Scientist: This site mixes greasy side chains with acidic and basic ones, so a binder has to cover hydrocarbon without leaving charges stranded. The target is a DUF5615 domain-containing protein from Gammaproteobacteria, possibly just one domain of it. The binder is a nanobody, numbered sequentially rather than by an antibody scheme.

Target: MRILLDENLPRKLKQAFPGHLVTTVGEMVWAGKKNGELLKLAEEVFEVLVTVDKSIQYQQNFTNRQLILVTLIVAHNQISYLLPLIPRVLKELQVAIPGQVINVGSP

Starting nanobody: DVQLVESGGGVVQPGGSLRLSCVASGYSLSYMIIGWYRQAPGKEREKVAHIFGLDMTVYADSAKGRFTISRDESKNTVYLQMNSLRPEDTAAYYCRALNFDTVEYYWGQGTLVTVSS

The predicted pose of the binder on its target:
């Protein structure tokens, strides 16, 4: 799948998605976009957005979008806290459908 | 304002080839998602191919293996090379851009492709 990593995620996280094409918001030159703008750009050419921003799912409607939202719930936005969640993300993506909102991790 | 002008359409026999061009003005291709859509008579407009970022490409299933999207940044132009054309490829082909800054869609006027014996 084509996966977009939100600008706040560490670049090293790209390596955690074998068999997928992973790109960052920074690599696309989309840094600083409002959430609605980012989603409009992303759904055109990506299938999945991975973020730590818990607010996106409440601010935006995914029902009719061609984009899957994955929100990583972590105490700290650091690679050591994010990496353990990725195996679960990969499992969820195997059965996910466009417009689905997926939360992985715990408050 | 972004302006898009398509060219390269025409009448071709089945199995033939055409290259469509989309010349953009008013903005750099590097900061747009640019692609081709087509609409056959009586049908809904459908995605064909997109190019974005550092020459990343996405193709519809109907286009894979037969069509190639590319760009020439020096001419601010996107191309669609269409090979092994079939009668079902007959449609009006439209260039569309999504601008990174405004997040607005821009459409060309279209170019007609007819594939018939």
């Amino acid at each position: 799948m084509r996966i977009l990593l939100d600008e706040n995620l560490p670049r090293k996280l790209k390596q955690a998605f074998p068999g997928h094409l992973v790109t960052t918001v920074g690599e696309m030159v989309w840094a600083g976009k409002k959430n609605g703008e980012l989603l409009k750009l992303a759904e055109e050419v990506f299938e999945v957005l991975v973020t730590v921003d818990k607010s996106i799912q409440y601010q935006q409607n995914f029902t009719n979008r061609q984009l899957i939202l994955v929100t990583l719930i972590v105490a700290h936005n650091q690679i050591s806290y994010l990496l353990p969640l990725i195996p679960r993300v990969l499992k969820e993506l195997q059965v996910a459908i466009p417009g689905q909102v997926i939360n992985v991790g715990s408050p | 304002d972004v302006q898009l002008v398509e060219s390269g359409g025409g009448v071709v026999q089945p199995g033939g080839s055409l290259r469509l061009s989309c010349v953009a003005s008013g903005y750099s291709l590097s900061y747009m998602i640019i692609g081709w859509y087509r609409q056959a008579p009586g049908k809904e407009r459908e995605k064909v191919a997109h190019i974005f970022g550092l020459d990343m490409t996405v193709y519809a299933d109907s286009a894979k293996g037969r069509f190639t999207i590319s760009r020439d940044e020096s001419k601010n132009t996107v191309y669609l090379q269409m090979n092994s054309l079939r009668p079902e490829d007959t449609a009006a082909y439209y260039c569309r851009a999504l601008n990174f800054d405004t997040v607005e869609y821009y459409w060309g006027q279209g170019t007609l492709v007819t594939v018939s014996s």

Colleague: Every structure and binding verdict here is a prediction from modelled interfaces, not a measurement. Each design is compared with the reference, the best one so far.

Scientist: Where does Met56 to Ile, in the binder's CDR2, land relative to the starting reference?

Colleague: Far below it in the predictions. Met56 rests against the target's Met28, whereas the mutant has no reliable placement. A stiffer, branched side chain may fit poorly in these surroundings.

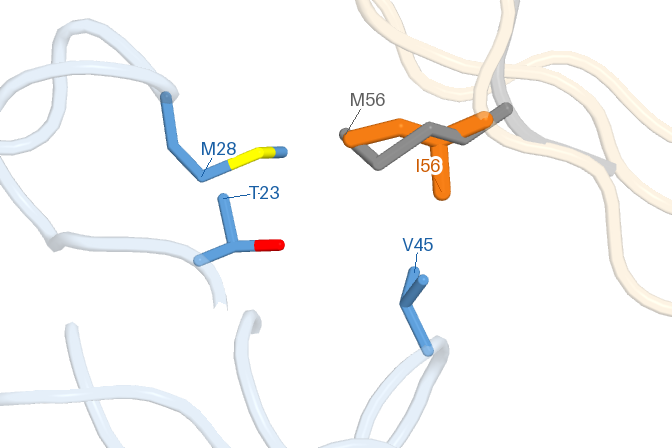
Met56 to Ile near target Thr23, Met28 and Val45, with the old side chain gray, the new one orange and target residues blue. The close-ups each come from a single predicted structure, whose polar contacts are dashed; a bond that most other predictions lack is treated as absent in the text.

Scientist: True or false: Tyr31 to Ser, in CDR1, binds less tightly than the reference.

Colleague: True, as modelled. The ring covers the target's Val29, and with serine the complex is uncertain. A small polar group probably cannot replace that cover.

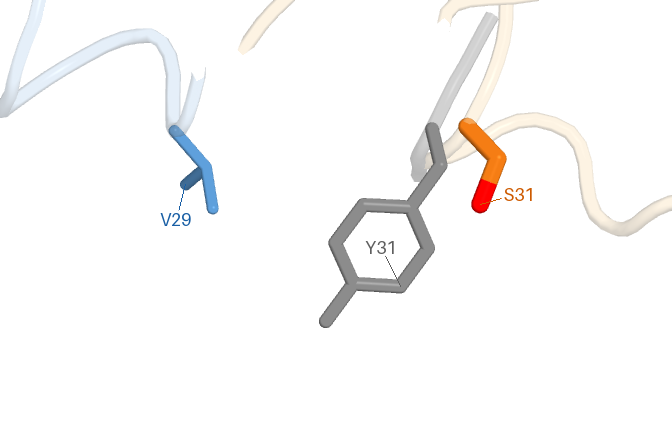
Tyr31 to Ser beside target Val29.

Scientist: Estimate whether Phe52 to Ala, in CDR2, improves, impairs or maintains binding.

Colleague: It likely improves it, and becomes the reference. Phenylalanine touches the target's Met28, Val45 and Phe46; alanine keeps only Val45. But the binder's Ile33 and Lys47 gain contact and a salt bridge, respectively, with target Glu44, and its Met56 reaches Val45, although Leu98 leaves Glu44. Removing the ring may let its neighbors settle closer.

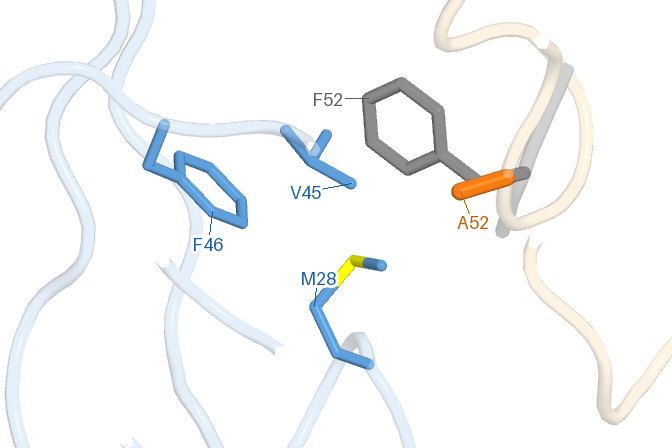
Phe52 to Ala near target Met28, Val45 and Phe46.

Scientist: Would you expect Ile34 to Met, in CDR1, together with Met56 to Ile, to help engagement?

Colleague: Yes, the pair should help, and both carry forward. Neither residue at 34 steadily touches the target, while position 56 trades target Val45 for Met28 and keeps Phe46. The binder's His50 gains a hydrogen bond to Glu44 and Leu98 regains contact there, though the Lys47 salt bridge goes. This comparison cannot divide the credit, but Ile56 is evidently tolerated in this background.

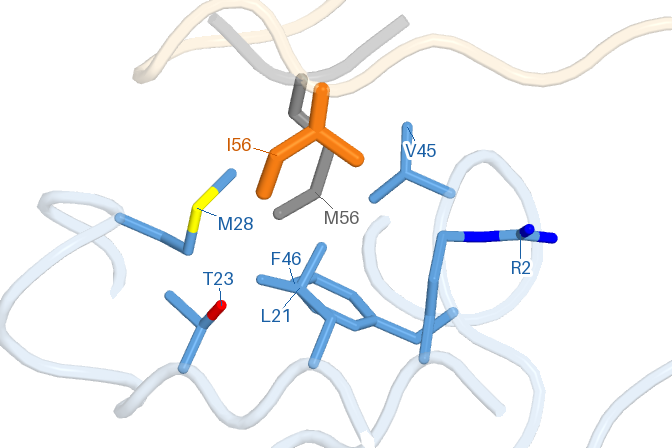
Met56 to Ile near target Arg2, Leu21, Thr23, Met28, Val45 and Phe46.

Scientist: How does Arg96 to Tyr with Leu98 to Gln, both in CDR3, change affinity?

Colleague: It probably lowers it sharply. Arg96 forms a salt bridge with the target's Glu44, and Leu98 lies against Leu41 and Glu44. The double mutant has no dependable binding mode. It gives up both a charge and a greasy contact, and either could matter.

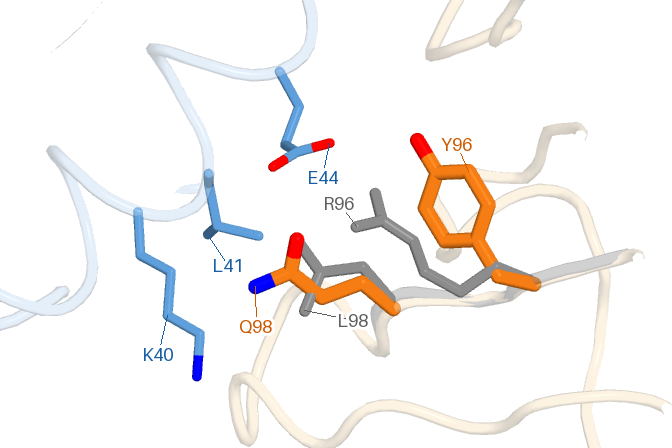
Arg96 to Tyr and Leu98 to Gln, overlaid on the earlier pose near target Lys40, Leu41 and Glu44.

Scientist: Does Ile33 to Lys, in CDR1, hurt binding?

Colleague: Yes, it is predicted to. Isoleucine touches the target's Trp30, Leu41 and Glu44. Lysine makes a salt bridge and backbone hydrogen bond with Glu44, but gives up the other partners, and the binder's His50 loses its hold on Glu44. The new charge pair apparently doesn't repay those losses.

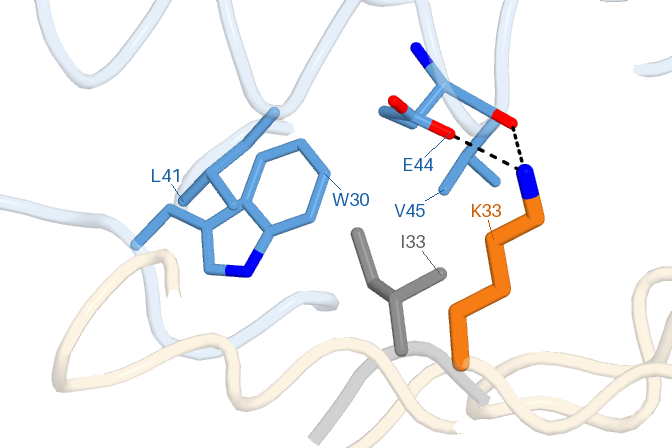
Ile33 to Lys near target Trp30, Leu41, Glu44 and Val45.

Scientist: Where does Leu98 to Phe land against the reference?

Colleague: Far below, by prediction. Leucine fits against the target's Leu41 and Glu44, while the phenylalanine design cannot be placed with confidence. Both are hydrophobic, so size or shape is the likely issue.

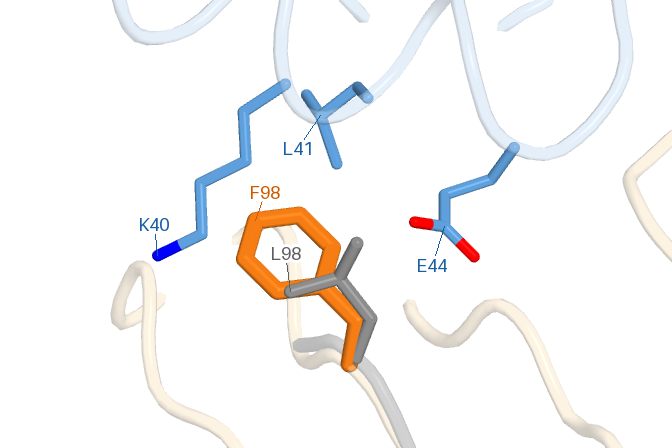
Leu98 to Phe, overlaid on the earlier pose near target Lys40, Leu41 and Glu44.

Scientist: True or false: Ala52 to Asp binds less tightly than the reference.

Colleague: True, much less tightly in the model. Alanine meets the target's Val45, and aspartate yields no trustworthy arrangement. Burying a carboxylate against hydrocarbon would plausibly cost it water and offer nothing back.

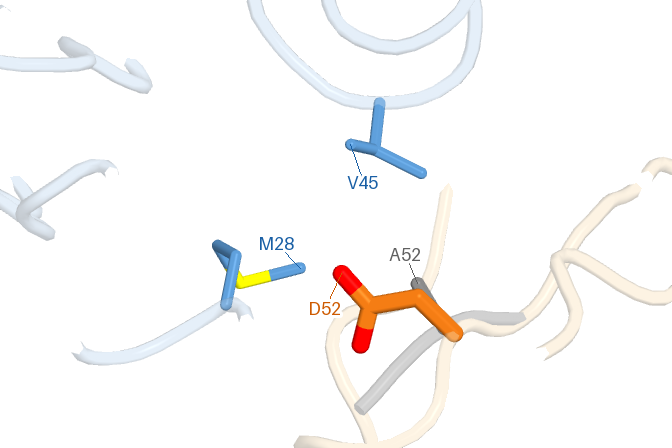
Ala52 to Asp, overlaid on the earlier pose near target Met28 and Val45.

Scientist: What is your estimate for Ile33 to Leu plus Asp101 to Pro in CDR3?

Colleague: The pair likely impairs binding severely. Ile33 sits against the target's Trp30, Leu41 and Glu44, while Asp101 only grazes its Lys33. The mutant's position is unresolved. Altered branching or a constrained loop could be responsible, and I can't separate them.

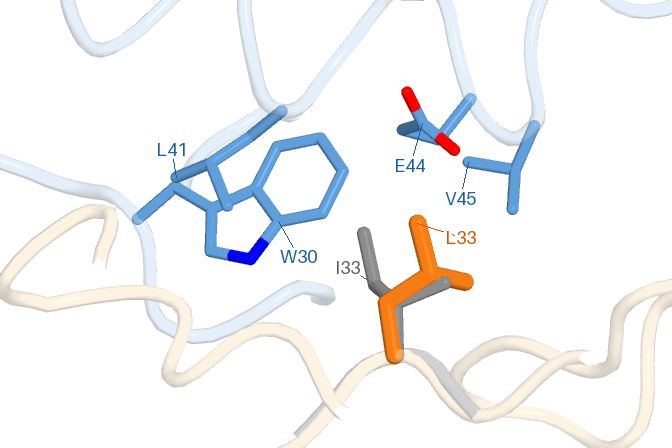
Ile33 to Leu, overlaid on the earlier pose near target Trp30, Leu41, Glu44 and Val45.

Scientist: Would you expect reverting Ile56 to Met to help engagement?

Colleague: No, predicted engagement seems about the same, so Ile56 stays. Both residues touch the target's Met28 and Phe46, and methionine adds Arg2. Since this design retains Met34, the earlier pair's gain probably comes from that residue, perhaps through the nanobody's own core.

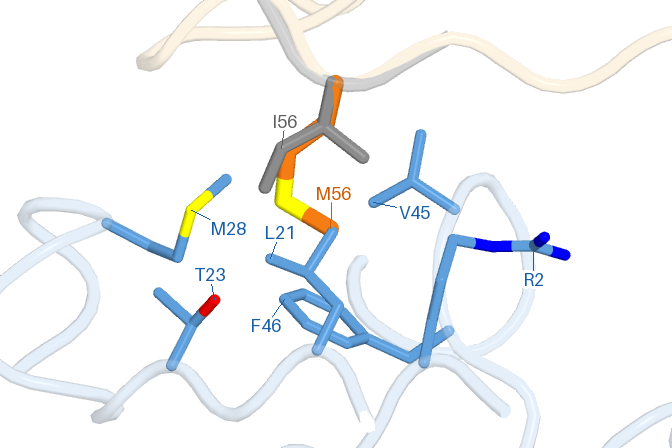
Ile56 to Met near target Arg2, Leu21, Thr23, Met28, Val45 and Phe46.

Scientist: How does Arg96 to Tyr alone change affinity?

Colleague: It probably lowers it a great deal. Neutral tyrosine cannot reproduce the salt bridge to the target's Glu44, and no convincing complex emerges. This mutation is damaging enough without Gln98, whose own effect remains unknown.

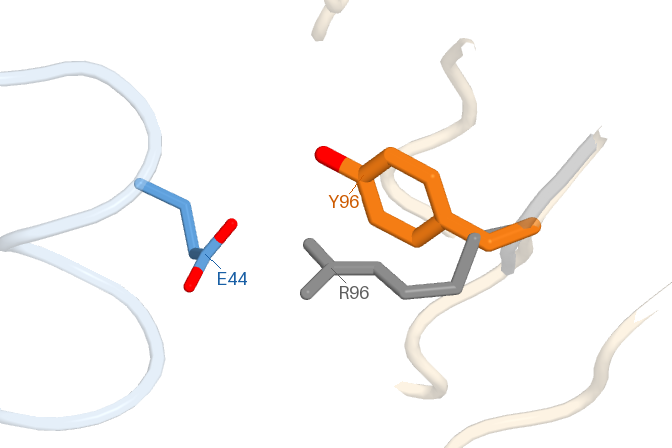
Arg96 to Tyr, overlaid on the earlier pose beside target Glu44.

Scientist: Does Tyr105 to Asp, in CDR3, hurt binding?

Colleague: Yes, it hurts computed binding. The ring lies along the target's Lys40. Aspartate forms a salt bridge with that lysine instead, and the binder's Leu98 slips off Glu44. Broad contact with the lysine's chain may be worth more than pairing with its tip.

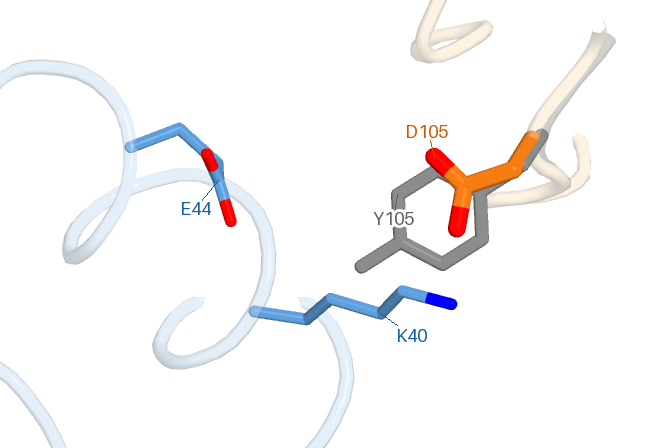
Tyr105 to Asp near target Lys40 and Glu44.

Scientist: Where does Val58 to Tyr, in CDR2, land?

Colleague: It is predicted far below the reference. Valine touches the target's Arg2 and Val45, but tyrosine merely brushes Arg2. The binder's Ile33 also shifts to Val45, losing Trp30, Leu41 and Glu44, which suggests the ring displaces the binding face.

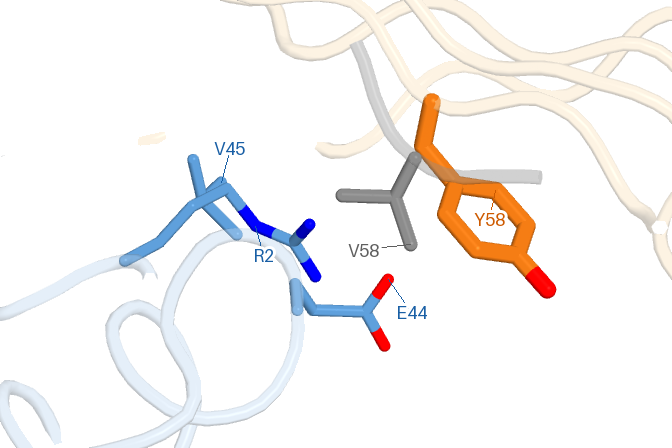
Val58 to Tyr near target Arg2, Glu44 and Val45.

Scientist: True or false: Val58 to Trp binds less tightly than the reference.

Colleague: True, according to the model. Tryptophan also loses the target's Val45 and only skims Arg2, and the binder's Ile33 shifts the same way. Both rings seem to fit poorly, though the larger costs less, so size alone doesn't explain the order.

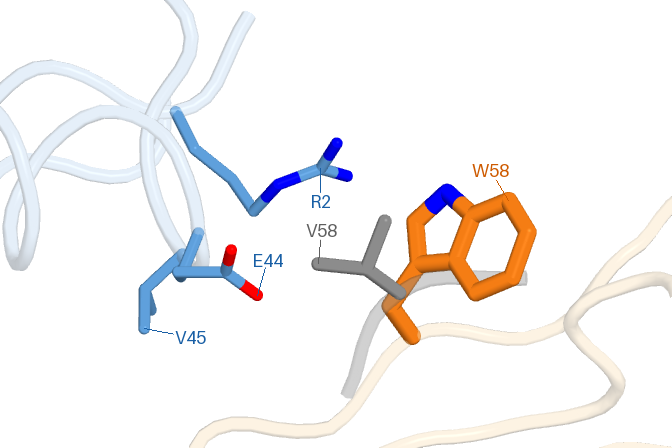
Val58 to Trp near target Arg2, Glu44 and Val45.

Scientist: Estimate the effect of Arg96 to Lys.

Colleague: It likely impairs binding, though less than tyrosine does. The salt bridge to the target's Glu44 survives, but the binder's His50 and Leu98 no longer nestle against that glutamate. Charge appears to be only part of the job, with arginine's reach and flat tip perhaps supporting the surrounding fit.

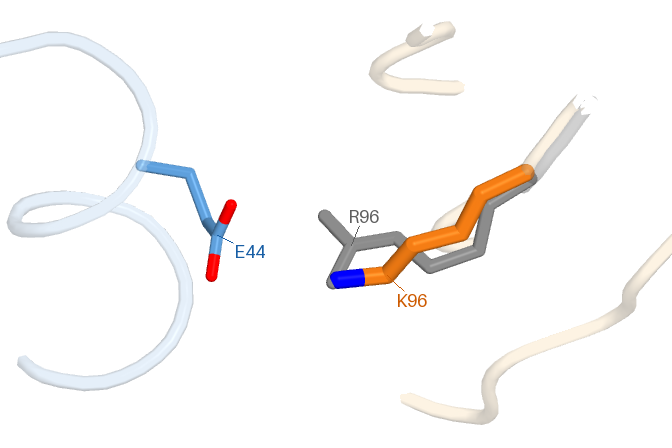
Arg96 to Lys beside target Glu44.

Scientist: Would you expect Gly53 to Pro, in CDR2, to help engagement?

Colleague: Yes, it should help, and it becomes the reference. Either residue makes only glancing contact with the target's Met28. The gains lie elsewhere: the binder's Ile33 adds Val45, Leu54 meets Glu27, and Phe100 reaches Leu41. Proline may hold the loop in a favorable shape.

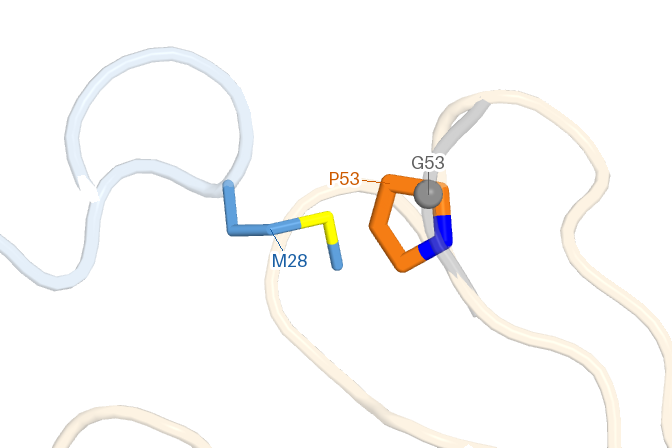
Gly53 to Pro beside target Met28.

Scientist: How does Leu98 to Glu change affinity?

Colleague: It probably lowers it steeply. Leucine's contacts with the target's Leu41 and Glu44 give way to an uncertain complex. An acid beside a greasy residue and another acid would plausibly suffer both dehydration and repulsion.

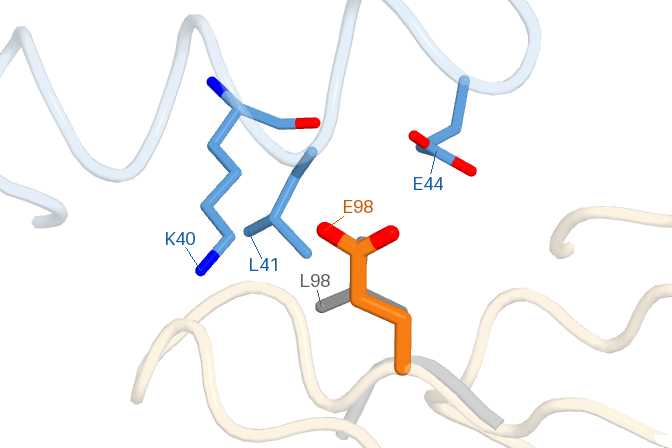
Leu98 to Glu, overlaid on the earlier pose near target Lys40, Leu41 and Glu44.

Scientist: Which design comes out best overall?

Colleague: The one carrying Ile34 to Met, Phe52 to Ala, Gly53 to Pro and Met56 to Ile. Its predicted binding is far better than the start's, though the modelled interface is only moderately confident.

Final nanobody: DVQLVESGGGVVQPGGSLRLSCVASGYSLSYMIMGWYRQAPGKEREKVAHIAPLDITVYADSAKGRFTISRDESKNTVYLQMNSLRPEDTAAYYCRALNFDTVEYYWGQGTLVTVSS

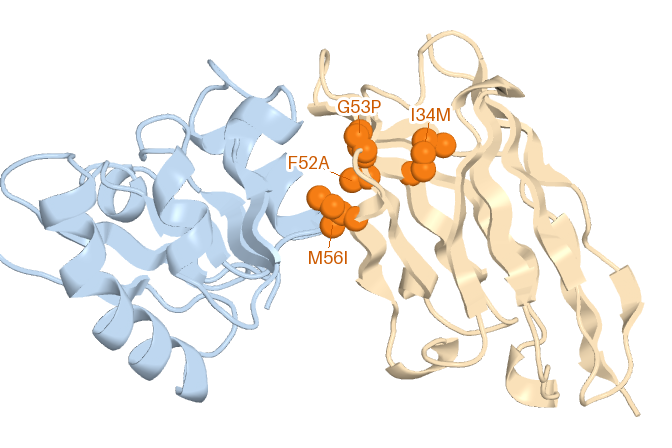
The whole final complex, with the target pale blue, the binder pale orange and side chains that differ from the start as orange spheres.

Scientist: So what does this target want from a binder?

Colleague: The predictions favor polar partners for its Glu44, namely the binder's Arg96, His50 and Tyr105, beside closely fitted hydrophobic residues. Binder Ile33, Leu98 and Phe100 cover the patch formed by target Trp30, Leu41 and Val45. Val103 and Tyr105 lie along target Lys40, while the backbones of Phe100 and Val103 hydrogen-bond to target Lys33 and Lys40, respectively.

In CDR2, they favor small nonpolar residues at 52 and 58 against target Val45, proline at 53, and isoleucine or methionine at 56 once Ala52 and Met34 are present. They disfavor rings at 52, 58, 96 and 98, acids at 52 and 98, and serine for Tyr31 in the starting design. They also argue against trading a good nonpolar contact for a salt bridge, as at 33 and 105.